Biochemist: This site on a NusG-like N-terminal domain-containing protein from Pseudomonadota mixes acidic and basic side chains with exposed backbone and a few nonpolar patches. How does a nanobody grip those patches while accommodating the charges around them?

The target sequence is MSHWHAVLCKPRREALAEANLRNQGFDVYLPRMIGLRRRAGRWEKTIEPLFPRYLFLNAGEGGRGLAPVRSTLGVTDLVRFCGAPALVPPGVVEALREAADPETGCHRFRAAPFAAGERVRFAAGPFKGLEGLFEVESGEARVIVLLELLGKTNRLTVNRDWLVAAH

The starting nanobody is QLQLVESGGGLVQAGGSMRLSCAASGTLINYVMGWHRQAPGKQRELVARIYGSSIYYDDSVKGRFTISRDNTKNTVYLQMNSLKVEDTAVYYCAALNFGIEDYAPLKEYWGQGTQVTVSS

Here is the predicted structure of the unmutated complex.
């Protein structure tokens, strides 16, 4: 059973954070995108984070401690909700990996709508709320979508805990 | 400027096995490594890909081919078992640099290829 958390990285240090966390033995996923950036008056393909400043980390079963994450080079901290490491909804990381291009392992921007089957999978599965993710050119806008998903998931968990404790 | 050199190809009978090697001129630790093949008159196609612990296989080779890497030798391998005539192709090693710098330009590196011929 996988429990995924989001990690906030230092700006433009996502790949460095990935390498250092993986070297510490964490199971890590940094989703990447083939982007276009204007450089010296022309467009150039680049490899960039799908969610700037964010990657995903699975501590694994059996309680590998998360304390080292904050002190890892390239990392600011785990994303937290009310002091606890925020949980990524189940299946989201797996669905992101499946949506990546097999040849590169990267995602790509899609200016046109996805094929009908691809949209149905996002709309009906653990990806509900992320339907337009790959149509968004701005990484910062994609981060807003991610953070809204995380906030909704973790707000519901906190509210249940508070209601139980109030009894 | 990463250089890739494939070796290990040749003639093999159907049902046989063969191991391809791809030697790199530098460290592969931050690269997505892949094997591609191109049969006569066909487009080049992805066979297998490895990055860290993430491995992908095309459906046509699952269960028969195994991709692996030895970072101390800067070498990627493709073990091919239960070979079929349709596996006949030029096999190319490819590398895509993820690096440790985000927003880097997309850079792909390709070997010159090694011929694999499977006879019936």
């Amino acid at each position: 059973m996988s429990h995924w958390h989001a990690v906030l990285c230092k700006p433009r240090r996502e790949a460095l954070a990935e390498a250092n966390l993986r070297n510490q033995g964490f199971d890590v996923y940094l989703p990447r995108m083939i982007g276009l950036r204007r450089r010296a008056g022309r467009w150039e393909k680049t490899i960039e984070p799908l969610f700037p400043r964010y990657l995903f980390l699975n501590a694994g079963e059996g309680g590998r401690g998360l304390a080292p994450v904050r002190s890892t080079l390239g990392v600011t901290d785990l994303v937290r909700f009310c002091g606890a490491p925020a949980l990524v909804p189940p299946g989201v990381v797996e669905a992101l990996r499946e949506a990546a291009d097999p040849e590169t392992g990267c995602h790509r921007f899609r200016a046109a709508p996805f094929a009908a089957g691809e949209r149905v999978r996002f709309a009906a599965g653990p990806f509900k709320g992320l339907e337009g993710l790959f149509e968004v050119e701005s990484g910062e806008a994609r981060v807003i979508v991610l953070l809204e998903l995380l906030g909704k998931t973790n707000r519901l968990t906190v509210n249940r805990d508070w209601l139980v404790a109030a009894h | 400027q990463l250089q890739l050199v494939e070796s290990g190809g040749g003639l093999v009978q159907a049902g046989g096995s063969m191991r391809l090697s791809c030697a790199a001129s530098g460290t592969l630790i931050n690269y997505v490594m892949g094997w591609h093949r191109q049969a006569p008159g066909k487009q080049r196609e992805l066979v297998a890909r490895i990055y860290g612990s993430s491995i992908y296989y095309d459906d046509s080779v699952k269960g028969r081919f195994t991709i692996s890497r030895d970072n101390t030798k800067n070498t990627v391998y493709l073990q091919m078992n239960s070979l079929k005539v349709e596996d006949t192709a030029v096999y190319y090693c490819a590398a895509l640099n993820f690096g440790i710098e985000d927003y880097a330009p997309l850079k792909e590196y390709w070997g010159q290829g090694t011929q694999v011929t499977v006879s019936s």

Structural biologist: Every structure and binding outcome here is computed, and none is measured. In the starting model, the binder's CDR3 loop pairs backbone to backbone with target K45 and I47, while its CDR2 and framework rest against target P102 and E103.

Biochemist: What comes of mutating the binder from F to Y at position 98 and I to L at position 100?

Structural biologist: Both are in CDR3. F98 lies against target R32, I47 and C106, and I100 grazes target A15 and L16. The pair is predicted to strengthen binding and becomes the incumbent, the design that later steps build on. Y98 keeps those contacts and adds hydrogen bonds to target R32 and the backbone of T104 and G105. L100 settles against target A15, I47, E48 and P49. Either mutation could supply the gain.

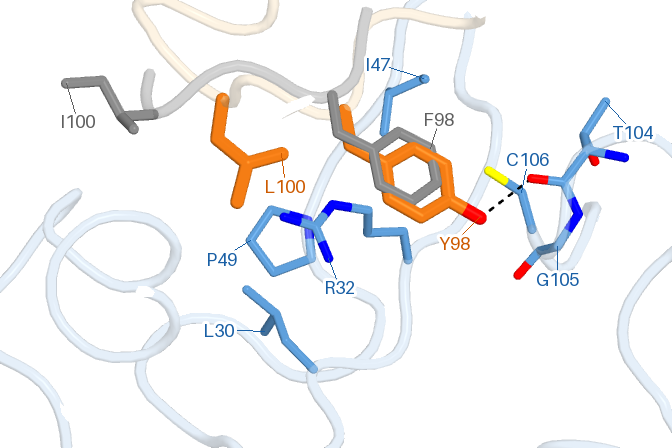
F to Y at position 98 and I to L at position 100, with old side chains gray, new ones orange, and target residues including R32, I47 and T104 blue. Throughout, dashed lines are the polar contacts of just the one model drawn; the discussion ignores those that don't recur across predictions.

Biochemist: What about V to E at position 32 with Y to M at position 56?

Structural biologist: V32 in CDR1 brushes target T104, and Y56 in CDR2 leans on target P102. This step is predicted to weaken binding greatly, so the incumbent stands. No reliable complex emerges, but a carboxylate near target E103 or the loss of a ring against proline could be responsible.

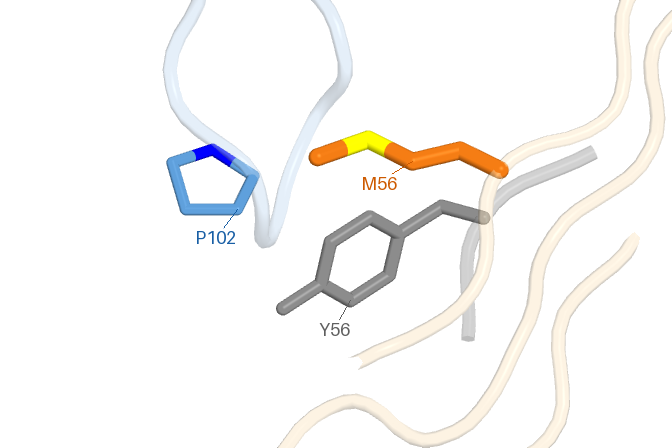
Y to M at position 56, beside target P102.

Biochemist: And R to H at position 49 with P to Q at position 105?

Structural biologist: R49 in CDR2 touches target P102 and hydrogen-bonds to its backbone, while P105 in CDR3 meets target E44. Predicted binding weakens sharply, and both mutations are dropped. The binder's placement becomes uncertain. Histidine may be too short for that bond, or losing proline may loosen CDR3.

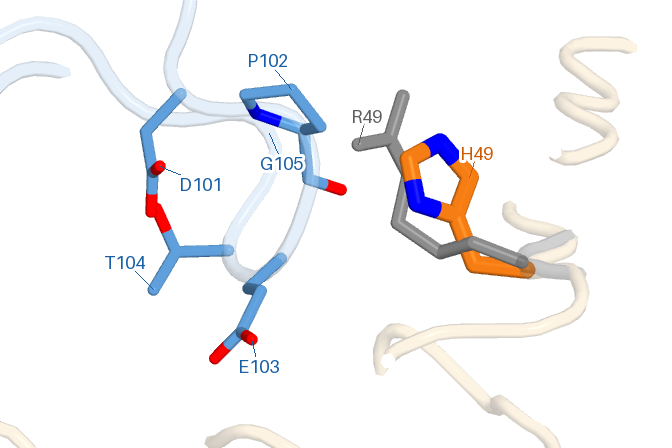
R to H at position 49, overlaid on the incumbent's pose near target P102 and E103.

Biochemist: How do G to S at position 52 and L to N at position 106 fare?

Structural biologist: G52 in CDR2 hardly reaches target R22. L106 in CDR3 covers target K45 and I47 and pairs with the K45 backbone. The mutations are predicted to weaken binding severely and are discarded. Without a trustworthy pose, I can only suspect that asparagine gives up nonpolar packing or serine strains a turn.

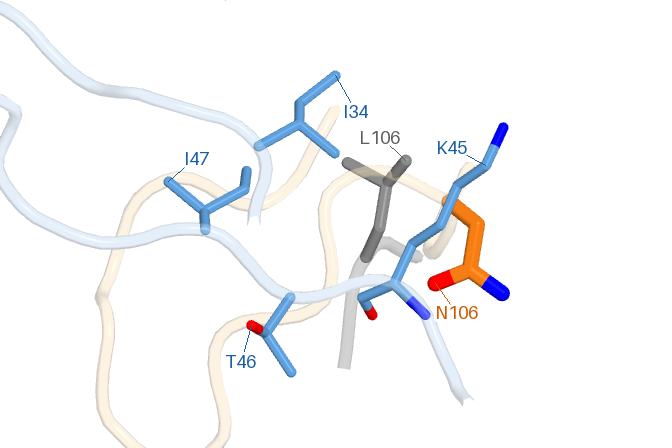
L to N at position 106, overlaid on the incumbent's pose near target I34, K45 and I47.

Biochemist: What does L to I at position 96 do alone?

Structural biologist: L96 in CDR3 sits against target T104. Isoleucine is predicted to strengthen binding and joins the incumbent. It touches the same threonine, while binder Y103 picks up target R12. The local contacts don't explain the gain, though a beta-branched side chain might steady the loop's base.

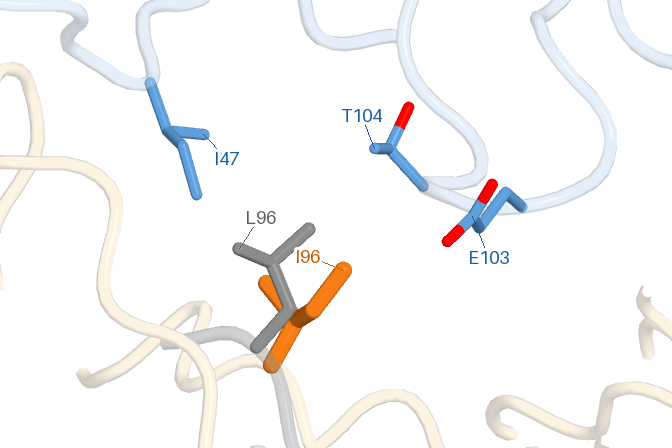
L to I at position 96, with target I47, E103 and T104.

Biochemist: Then V to L at position 32 with D to S at position 102?

Structural biologist: V32 skims target E103 and T104. D102 in CDR3 hydrogen-bonds to the backbone of target E14 and A15, with its charge close to that of E14. Modelled binding strengthens, making this the incumbent. S102 keeps those bonds and adds others to the target's R12 backbone and E14 side chain. L32 remains peripheral, and binder Y103 loses its backbone bond to target I47. Relief of charge repulsion is plausible, but neither mutation is isolated.

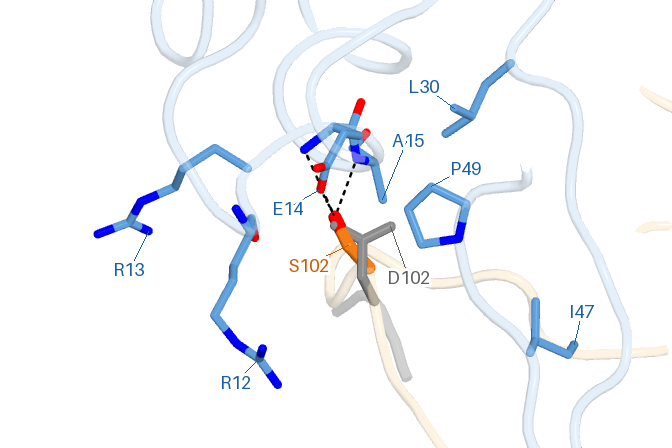
D to S at position 102, among target R12, E14, A15 and P49.

Biochemist: What follows from Y to W at position 56 and N to P at position 97?

Structural biologist: Y56 rests on target P102, and N97 in CDR3 just reaches target I47. Predicted binding is about unchanged, so the incumbent stays. Both replacements keep those contacts, although binder Y51 loses its packing against target R22. Either aromatic ring seems able to cover the target's proline.

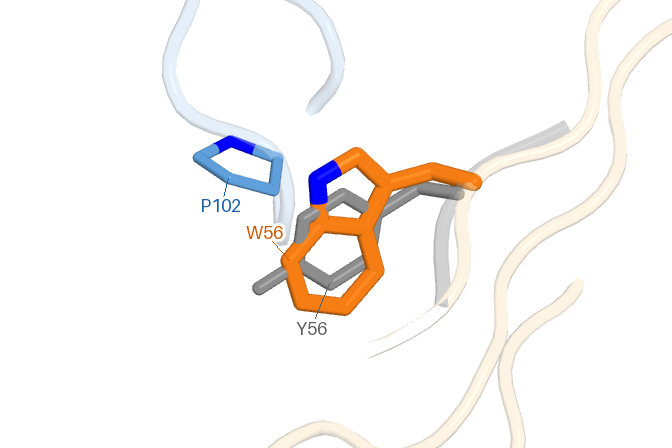
Y to W at position 56, beside target P102.

Biochemist: And Y to L at position 98 with Y to F at position 103?

Structural biologist: Y98 contacts target R32, I47 and C106 and bonds to the T104 backbone. Y103 in CDR3 lies along target R12, E48 and P49. This step is predicted to weaken binding and is not kept. L98 loses target C106 and T104, while F103 trades target R12 for R37 and regains the I47 backbone bond. Binder S53 and S102 also lose bonds to target D27 and R12, respectively. Losing either tyrosine may be the cost.

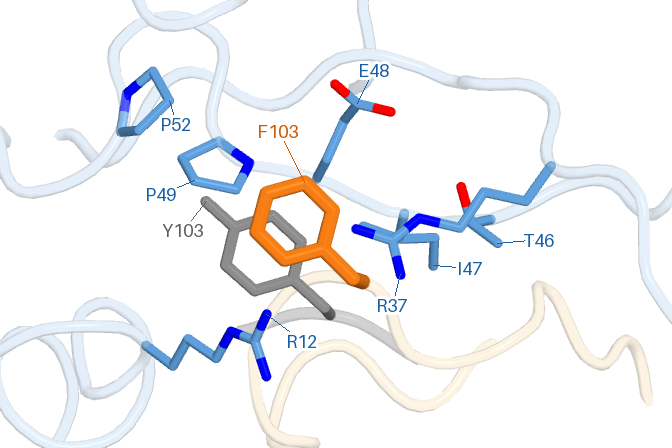
Y to F at position 103, with target R12, R37, E48 and P49.

Biochemist: How about S to M at position 102 and A to H at position 104?

Structural biologist: S102 bonds to target R12, E14 and A15, and nearby A104 pairs with the target's I47 backbone. Binding is predicted to hold level, leaving the incumbent in place. Methionine exchanges serine's bonds for packing that extends to target L30 and E48. Histidine keeps the pairing and leans on target I47. New packing may offset the lost bonds, or avoiding negative charge may be what counts at binder position 102.

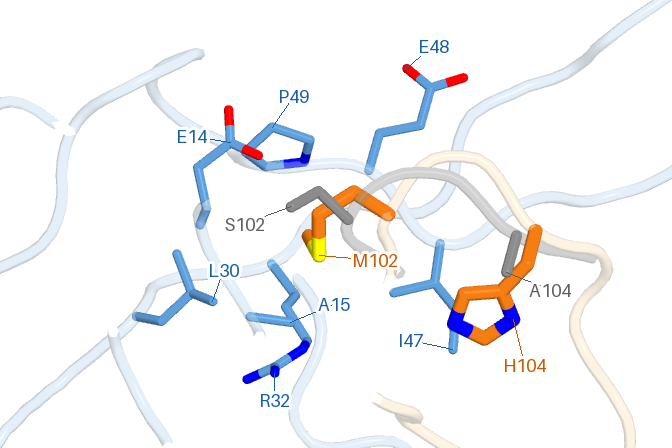
S to M at position 102 and A to H at position 104, with target E14, L30 and I47.

Biochemist: What happens with L to F at position 106?

Structural biologist: L106 now touches target I34, K45 and I47. The mutation makes little difference to predicted binding and is not adopted. Phenylalanine keeps the backbone pairing and swaps target I47 for T46 and T104, suggesting room for different nonpolar shapes.

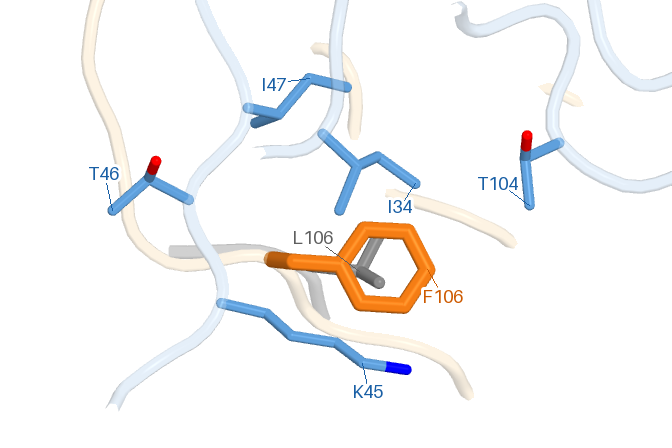
L to F at position 106, with target I34, K45, T46, I47 and T104.

Biochemist: And Y to E at position 56 with L to R at position 100?

Structural biologist: Y56 covers target P102, while L100 by now only grazes target A15, L16 and A19. Together the mutations are predicted to weaken binding, so the incumbent remains. E56 finds no stable partner, and R100 stays marginal. Uncovering the proline is a likely cause, though arginine may contribute.

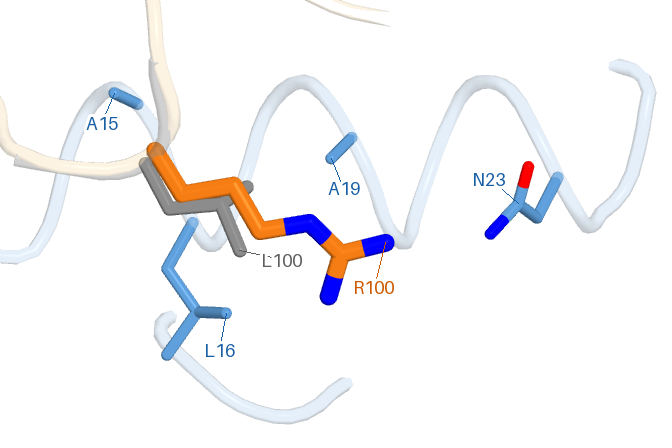
L to R at position 100, near target A15, L16, A19 and N23.

Biochemist: What of R to Y at position 49 with Y to F at position 103?

Structural biologist: R49 bonds to the target's P102 backbone, and Y103 meets target R12, E48 and P49. A large weakening of binding is predicted, and the pair is set aside. There is no dependable pose. Since the earlier F103 variant still docks, suspicion falls mainly on losing arginine.

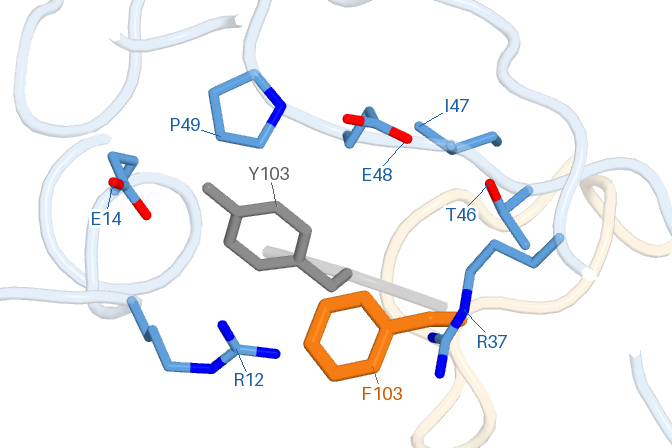
Y to F at position 103, overlaid on the incumbent's pose near target R12, E48 and P49.

Biochemist: Suppose R to Y at position 49 comes with E to V at position 101?

Structural biologist: R49 has that same backbone bond, and E101 in CDR3 scarcely touches target A15. Again the step is predicted to weaken binding greatly, and the incumbent holds. No convincing complex forms. Every variant lacking R49 shares this result, which suggests its long hydrogen-bond donor matters, although it never changes alone.

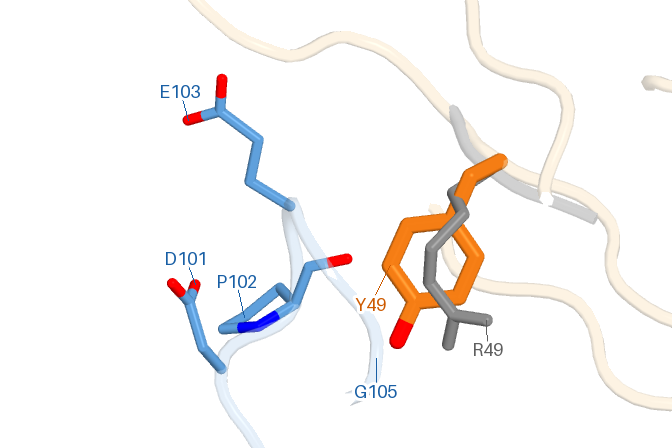
R to Y at position 49, overlaid on the incumbent's pose near target P102 and E103.

Biochemist: And E to D at position 101 by itself?

Structural biologist: E101 has only that glancing contact with target A15. Expected binding stays much the same, so glutamate is retained. Aspartate is equally peripheral, which probably explains the indifference, though binder Y51 stops packing against target R22.

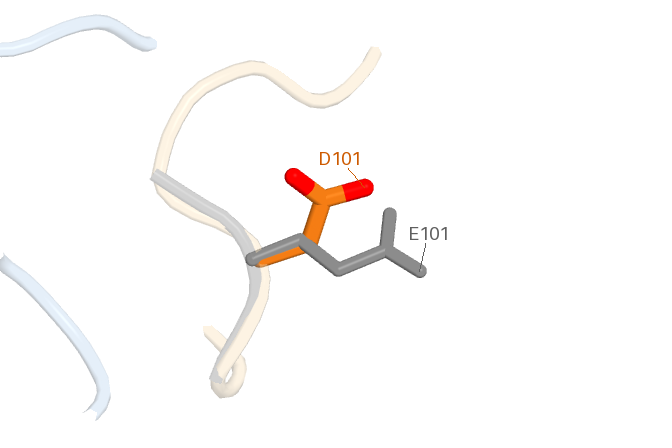
E to D at position 101, with no target residue close enough to draw.

Biochemist: What about Y to R at position 51 with Y to W at position 103?

Structural biologist: Y51 in CDR2 touches and hydrogen-bonds to target E18 and R22, while Y103 lies against target R12, E48 and P49. Predicted binding weakens drastically, and neither mutation is kept. With no credible pose, the reasons are guesses: arginine may repel target R22, or tryptophan may be too bulky.

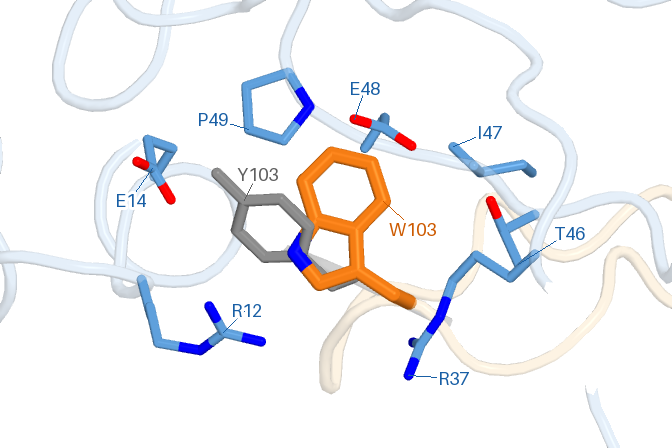
Y to W at position 103, overlaid on the incumbent's pose near target R12, E48 and P49.

Biochemist: Which design comes out best overall?

Structural biologist: The incumbent carrying L32, I96, Y98, L100 and S102, which is predicted to bind far more strongly than the start.

Its sequence is QLQLVESGGGLVQAGGSMRLSCAASGTLINYLMGWHRQAPGKQRELVARIYGSSIYYDDSVKGRFTISRDNTKNTVYLQMNSLKVEDTAVYYCAAINYGLESYAPLKEYWGQGTQVTVSS

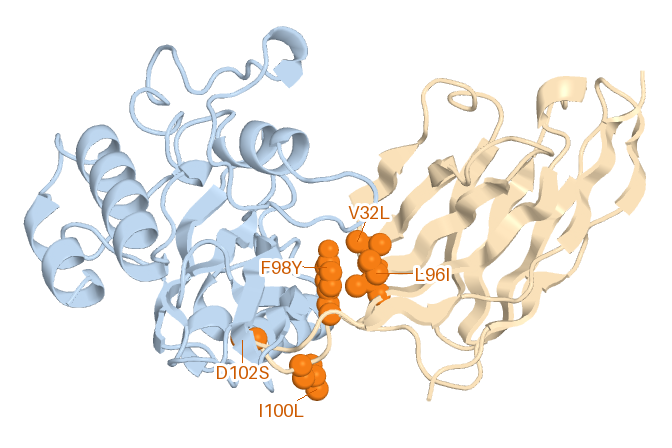
The whole final complex, with the target pale blue, the binder pale orange, and side chains that differ from the start as orange spheres.

Biochemist: So what does this target want from a binder?

Structural biologist: The predictions favor a CDR3 that pairs with the backbone of target K45 and I47 through binder positions 104 and 106. Around that pairing, they favor isoleucine at 96, tyrosines at 98 and 103, leucine or phenylalanine at 106, and an uncharged residue at 102, beside target E14. In CDR2, they favor arginine at 49 reaching the target's P102 backbone, tyrosine at 51 bridging target E18 and R22, and an aromatic ring at 56.

They disfavor replacing binder R49, putting acids at 32 or 56 near the target's P102 and E103, or placing a small polar side chain at 106. Those warnings come from paired mutations, so each position's share remains an inference.